Side-chain replacements in a minibinder against a Helicobacter pylori tetratricopeptide repeat protein

The starting design is a 63-residue helical minibinder that rests a loop and its second and third helices against a tetratricopeptide repeat protein from Helicobacter pylori.

Target: MAEPNPEELSNLGMLSYDKQDFSKAKEYFEKACDLNDGGGCSNLGVLYQNGQGVEKDLIEAAYLYSKACDLKDGWGCKNLGALHYNGEGVGKDLIKAAYLYSKACDLKEGDGCGALGGLYYNGDGVKQDFKKAVALFKKACKLGYKKACEMLKELR

Starting design: MKKIKKELKKLTKKLKKEARKSKGKDEPFIYIIARPVEKLLEGKGGTEKEYKRFIRLVKRLLK

Here is the predicted structure of the unmutated complex.
């Protein structure tokens, strides 16, 4: 019998997650992450962040998101950026949040581009720069992140 | 001023509640955009113009 590849394991994890079988989801995501699937690591991180099928552990979530980001999973970069933005499981660090959102954006995560745009819009961890914020909202919108499209409609 | 502040607070709570339904997709962006709004709401300052601008923004992000 053929063993599932990392992508198949991640898909099985997501199916289990959607059925709220978090113990099974955890098992599949662990196997995927052990085979260096960034998506598997990110999804396992979500289980620890939310305490689903495991005791909530934001430090472990941050570690798993960091591994996912190193494996070029933009969703992992974005989620680690959010943990640094909020100081959850890691120290609050707006500069590191901006860096991680930038990595997510480079990996074509539209919501990562939108988040980075928000940091430039506010001047959070970066020098406030409305032109750069608008450019990032445009990129996020083109990548399908609809909230950034709505933000652009409000900005002049 | 008390009515407009209450309206913005209500709209901002609704915006964050809707973002939570996105299972992590909208929370980073929305929470970042909401931060200066929440900071204004927690303070004692702020002009009517600032509150009106934020109300317009939050309503747009709610669609």
């Amino acid at each position: 019998m053929a063993e599932p590849n990392p992508e198949e394991l991640s898909n099985l994890g997501m199916l289990s997650y959607d059925k709220q079988d978090f113990s099974k989801a955890k098992e599949y995501f662990e196997k995927a992450c052990d085979l260096n699937d960034g998506g598997g690591c990110s999804n396992l991180g979500v289980l620890y962040q939310n305490g689903q099928g495991v005791e909530k552990d934001l430090i472990e979530a941050a570690y798993l998101y960091s591994k996912a980001c190193d494996l070029k999973d933009g969703w992992g970069c974005k989620n680690l950026g959010a943990l640094h933005y909020n100081g959850e499981g890691v120290g609050k660090d707006l500069i590191k949040a901006a860096y991680l959102y930038s990595k997510a954006c480079d990996l074509k995560e539209g919501d990562g581009c939108g988040a980075l745009g928000g940091l430039y819009y506010n001047g959070d961890g970066v020098k406030q720069d409305f032109k750069k914020a608008v450019a990032l909202f445009k990129k996020a919108c083109k990548l399908g992140y609809k909230k950034a499209c709505e933000m652009l409609k409000e900005l002049r | 001023m008390k009515k407009i502040k209450k309206e913005l607070k209500k709209l901002t709570k609704k915006l964050k509640k809707e973002a939570r339904k996105s299972k992590g997709k909208d929370e980073p962006f929305i929470y970042i955009i909401a931060r200066p709004v929440e900071k204004l709401l927690e303070g004692k300052g702020g002009t009517e113009k600032e509150y009106k601008r934020f109300i317009r923004l939050v309503k747009r992000l709610l669609k």

The binder's loop, around G24 to D26, lies by target K78, Y145 and K147. On helix 2, F29 sits among target G114, F137, Y145, K147 and M151, and I32 among target Y85, Y101, A115, G118 and L119. Helix 3 pairs R56 and R60 with target E154. Residues belong to the binder unless marked as the target's. All structures and outcomes here are computed predictions, untested by experiment.

1. With I32->V and P36->N in helix 2, the mutant ranks worse than the start, which remains the running best. The shorter valine loses target Y101 and A115 and the backbone hydrogen bond to target N122. N36 forms its own hydrogen bond to that residue, which may not make up for the lost packing.

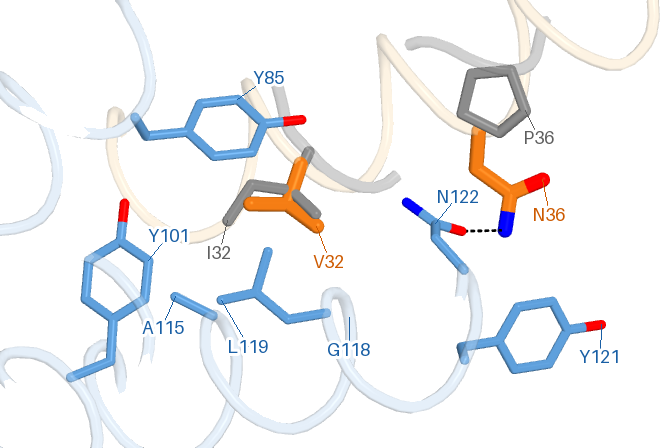
I32->V and P36->N near target Y101, A115 and N122, with old side chains gray, new ones orange and target residues blue. Only one of the repeated predictions is pictured each time, with dashes for its possible hydrogen bonds; the discussion ignores those that don't recur across predictions.

2. Y31->F in helix 2 and G43->K in the following loop improve the modelled interface and are carried forward. Y31 only grazes target Y85, and neither new residue holds a target contact, so direct contacts do not explain the gain. Elsewhere, E27 takes over from D26 in hydrogen bonding to target Y145, K25 moves to target W75, and K23 forms a salt bridge with target D18.

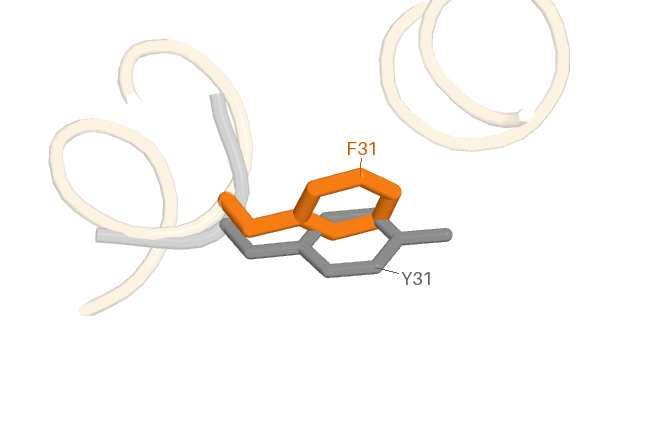
Y31->F, with no target residue near enough to be drawn.

3. The pair K23->I and L57->F is predicted to be strongly deleterious and is dropped. In the loop, isoleucine adds contact with target V46 and a backbone hydrogen bond to target Y17, but cannot keep the salt bridge to target D18. On helix 3, F57 meets target M151 and E154 as leucine does, so its bulk brings no new partner.

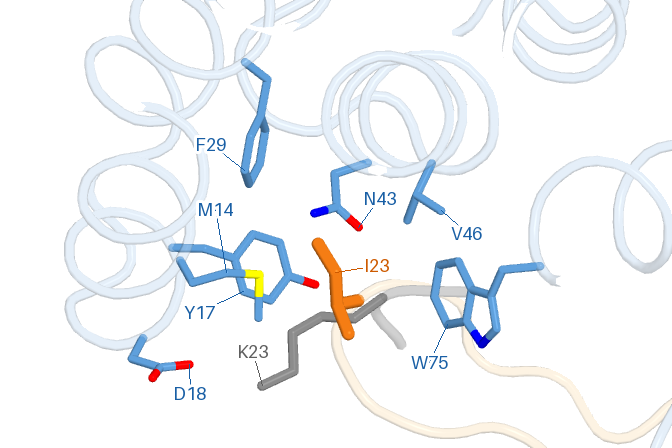
K23->I beside target M14, Y17, D18 and V46.

4. Combining I32->V with L57->Y gives a mutant that ranks far worse than the running best. Valine again falls short of target Y101 and A115. Y57 stays on target M151 and E154, but I33 stops packing against the former and R56 against the latter, suggesting that the ring disturbs its neighbours.

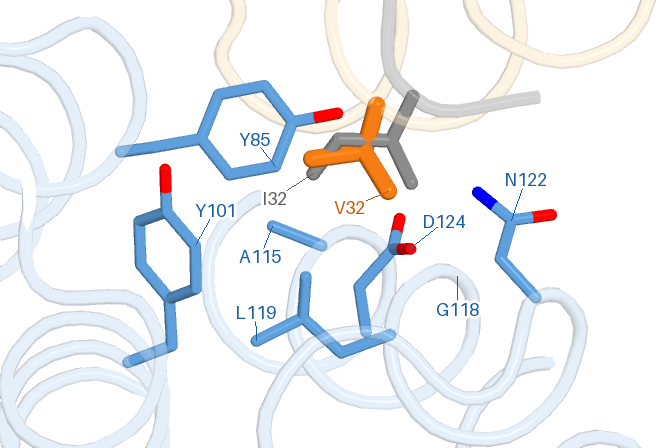
I32->V among target Y85, Y101, A115, G118 and L119.

5. With K25->I in the loop and L61->I in helix 3, the modelled interface deteriorates sharply. In the running best, K25 lies against target W75 and L61 against target K147. The mutant cannot be placed reliably, so there are no new contacts to show which replacement is responsible.

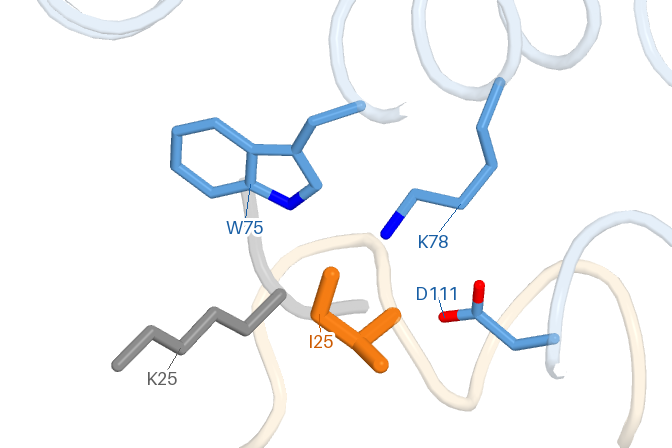
K25->I, overlaid on the earlier design's pose, near target W75, K78 and D111.

6. F29->Q alone ranks far worse. The helix 2 phenylalanine fills a largely nonpolar site formed by target G114, F137, Y145, M151 and the chain of K147. With glutamine the binder's position becomes uncertain, plausibly because a flexible polar amide cannot stand in for the ring.

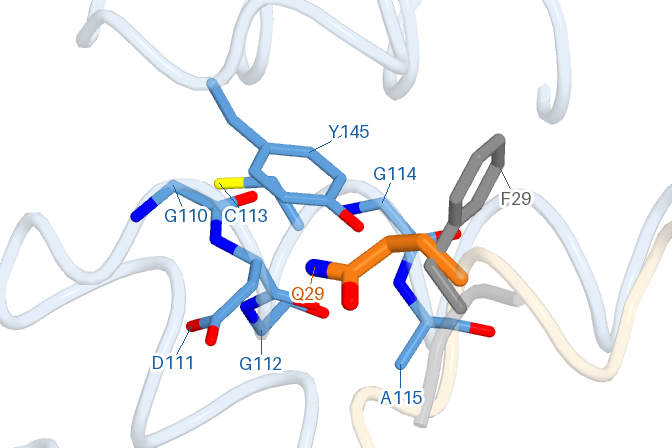
F29->Q, overlaid on the earlier design's pose, near target D111, G114 and Y145.

7. Together, F29->L and I32->A are predicted to be highly deleterious. Leucine keeps most of the ring's partners but misses target M151, while alanine retains only target G118. Both helix 2 sites appear underfilled, though their shares of the loss cannot be separated.

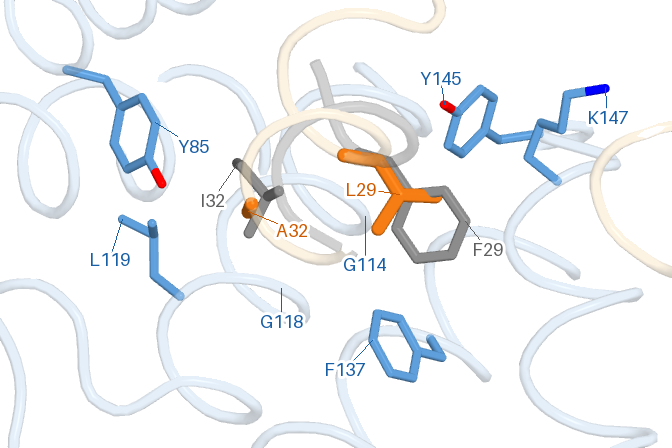
F29->L and I32->A with target Y85, G114, G118, F137 and Y145.

8. The loop replacement K25->R is predicted to be beneficial and joins the running best. Like lysine, arginine lies against target W75, and D26 now gains a backbone hydrogen bond to target K78. The flat, positive guanidinium group may suit the tryptophan ring better than lysine's amine.

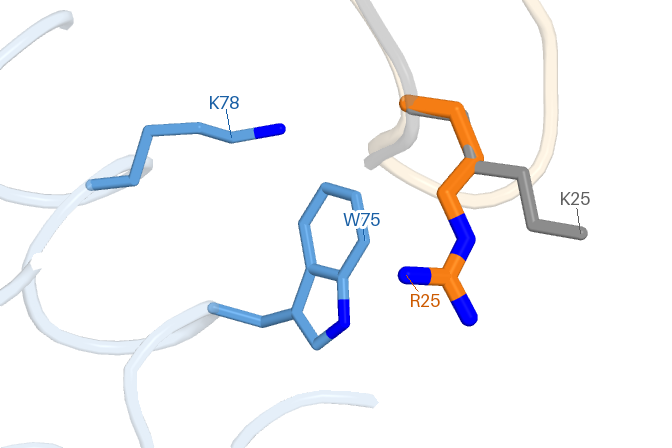
K25->R beside target W75 and K78.

9. The I33->V mutant ranks worse, so isoleucine stays in helix 2. Either side chain touches target M151, leaving the result without a clear local explanation. Farther away, some contacts form, but K23 leaves target M14 and D26 loses its backbone bond to target K78.

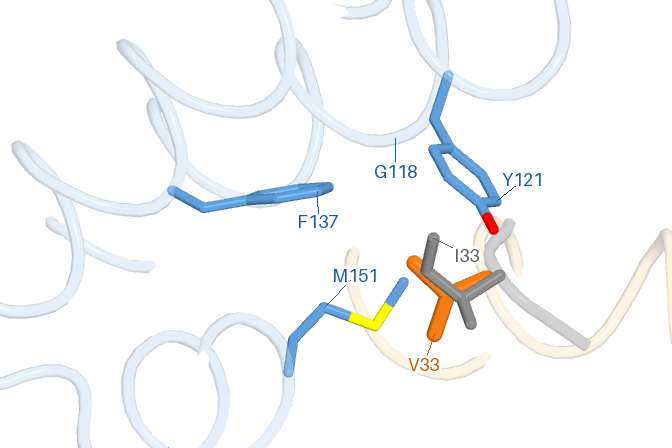
I33->V near target G118, Y121, F137 and M151.

10. After L61->W, the modelled interface deteriorates greatly. Leucine, near the end of helix 3, rests against target K147, whereas the mutant has no dependable placement on the target. The indole may simply be too large for this site.

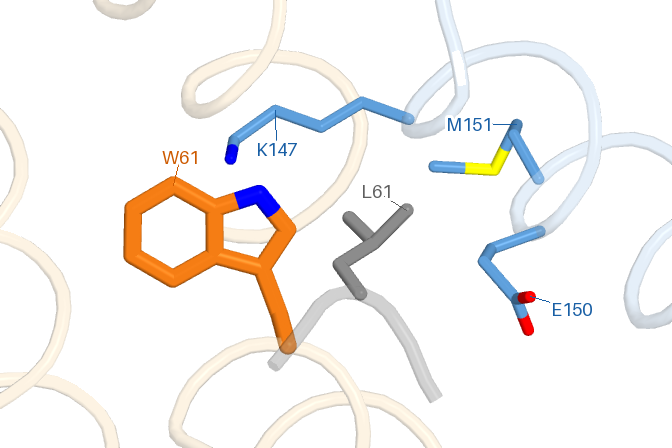
L61->W with target K147, E150 and M151.

11. A mutant carrying E27->K in the loop and R56->W in helix 3 ranks far worse. E27 forms a salt bridge with target K147 and a hydrogen bond with target Y145, while R56 pairs with target E154. The new arrangement is uncertain, but reversing one charge and removing the other would be expected to break both salt bridges.

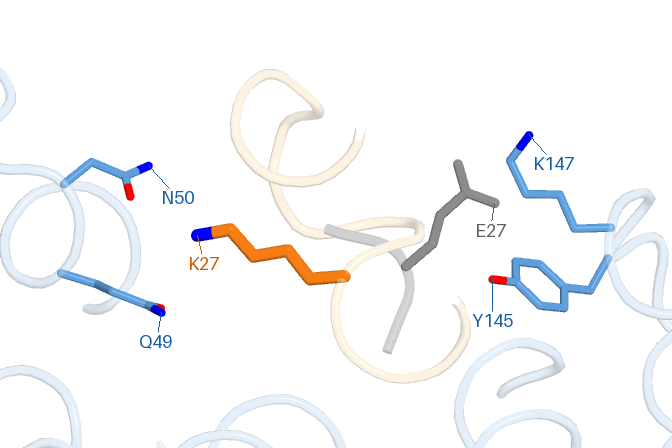
E27->K with target Q49, N50, Y145 and K147.

12. P36->Y in helix 2 is predicted to be strongly deleterious. Tyrosine keeps proline's contact with target N122 and adds target Y121, yet E27 no longer packs against target Y145, nor R56 against target E154. The ring may shift the binder at the expense of contacts elsewhere.

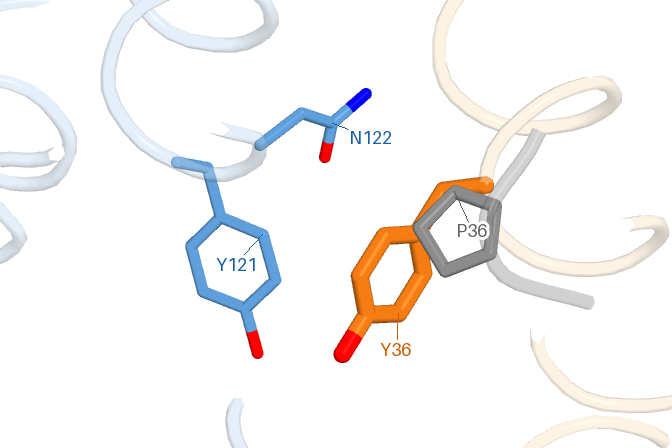
P36->Y beside target Y121 and N122.

13. With F31->E in helix 2, the modelled interface deteriorates. Phenylalanine only brushes target Y85, whereas glutamate packs against it and hydrogen bonds to target N86. However, the loop loses contacts with target M14, D18 and K78, which may outweigh the local gain.

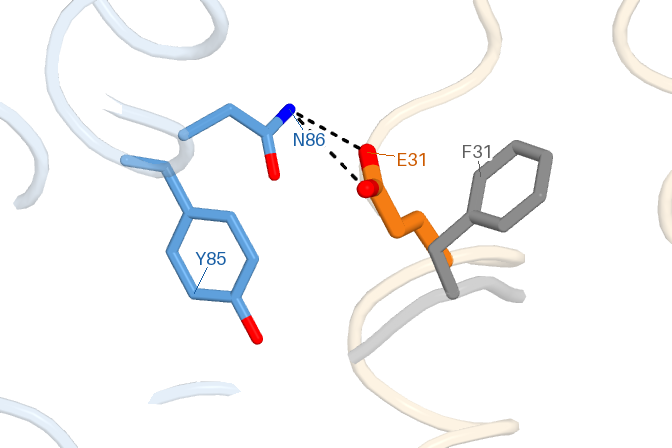
F31->E beside target Y85 and N86.

14. K23->G in the loop and P28->S at the start of helix 2 rank better together and become part of the running best. Glycine trades lysine's packing and its salt bridge to target D18 for a backbone hydrogen bond to target Y17. S28 leaves target K78 and A115 but stays on target Y101, and both S28 and F29 form backbone hydrogen bonds to target D111. Removing proline frees a backbone NH, which may help the helix end engage that carboxylate, although neither replacement is tested alone.

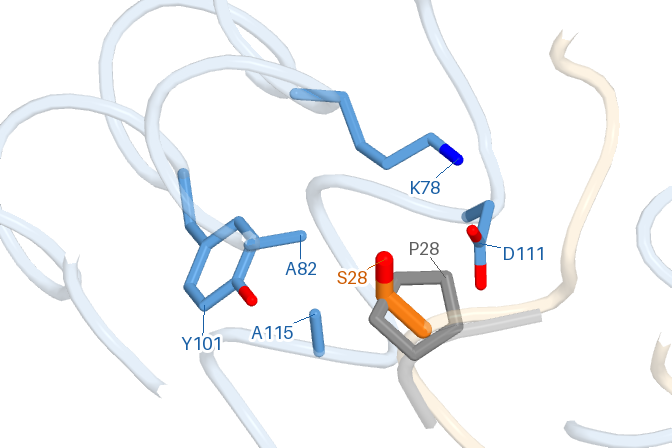
P28->S among target K78, Y101, D111 and A115.

15. For R25->Q with L61->F, the ranking is far worse. Glutamine gives up target W75 and makes only glancing contacts, while the loop's hydrogen bonds rearrange. On helix 3, F61 adds target K147 and E150 to leucine's contact with target M151. Either the lost arginine packing or the added bulk could be at fault.

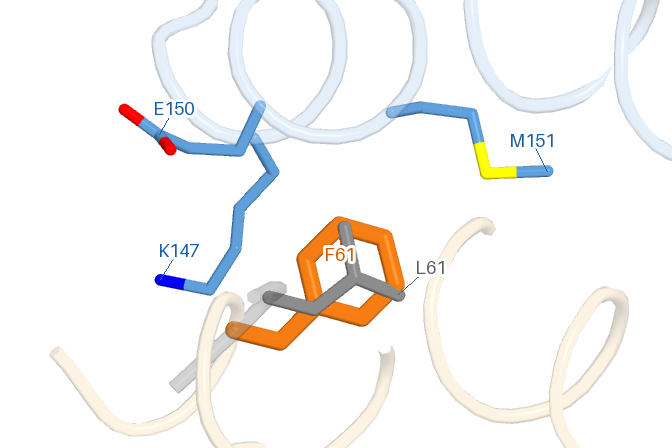
L61->F beside target K147, E150 and M151.

16. When E27->I in the loop accompanies I30->V in helix 2, the modelled interface deteriorates severely. V30 still touches target K147, but I27 loses glutamate's salt bridge to that residue and its hydrogen bond to target Y145. R25 also leaves target W75. The contacts point toward position 27, without isolating it.

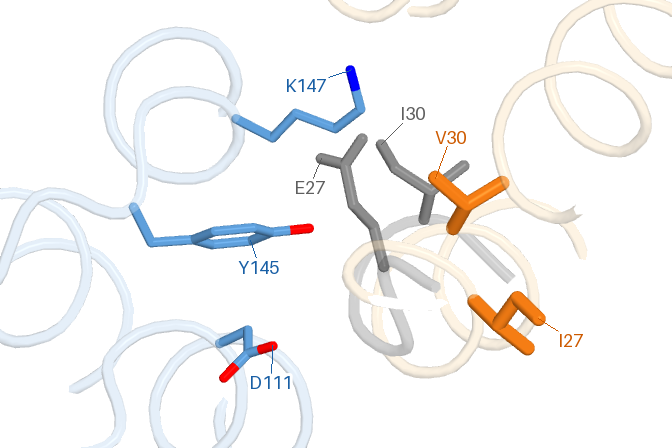
E27->I and I30->V near target D111, Y145 and K147.

The best design overall is mutant 14, which carries K23->G, K25->R, P28->S, Y31->F and G43->K. It ranks far better than the start, and its interface is predicted with confidence.

Final design: MKKIKKELKKLTKKLKKEARKSGGRDESFIFIIARPVEKLLEKKGGTEKEYKRFIRLVKRLLK

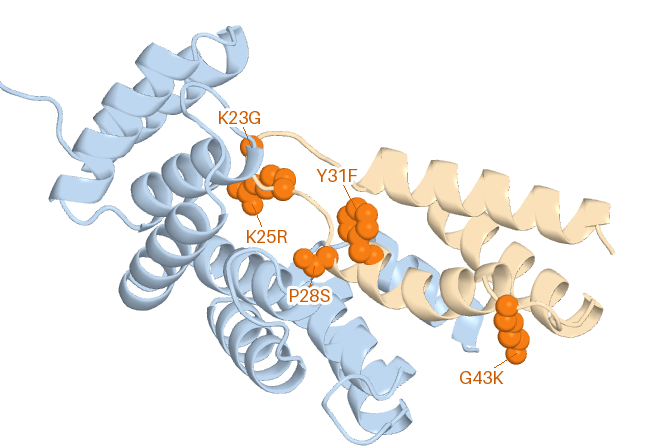
The final complex, with the target pale blue, the binder pale orange and side chains that differ from the start as orange spheres.

Against this target, the predictions favor a well-filled hydrophobic face on helix 2: an aromatic ring at 29 by target F137, Y145 and M151, isoleucine at 32 reaching target Y101 and A115, and isoleucine over valine at 33. In the loop they favor arginine at 25 against target W75 and glutamate at 27 by target Y145 and K147. G23 and S28 are favored as a pair, with backbone hydrogen bonds to target Y17 and D111. On helix 3, the preferred design keeps R56 and R60 by target E154 and leucines at 57 and 61 on target M151.

Single replacements argue against glutamine at 29, glutamate at 31, tyrosine at 36 and tryptophan at 61, even where the new side chain adds contacts. Smaller residues at 32, aromatics at 57, isoleucine or phenylalanine at 61, and loss of the existing charge at 25, 27 or 56 also look unfavorable, though those predictions rest on paired replacements.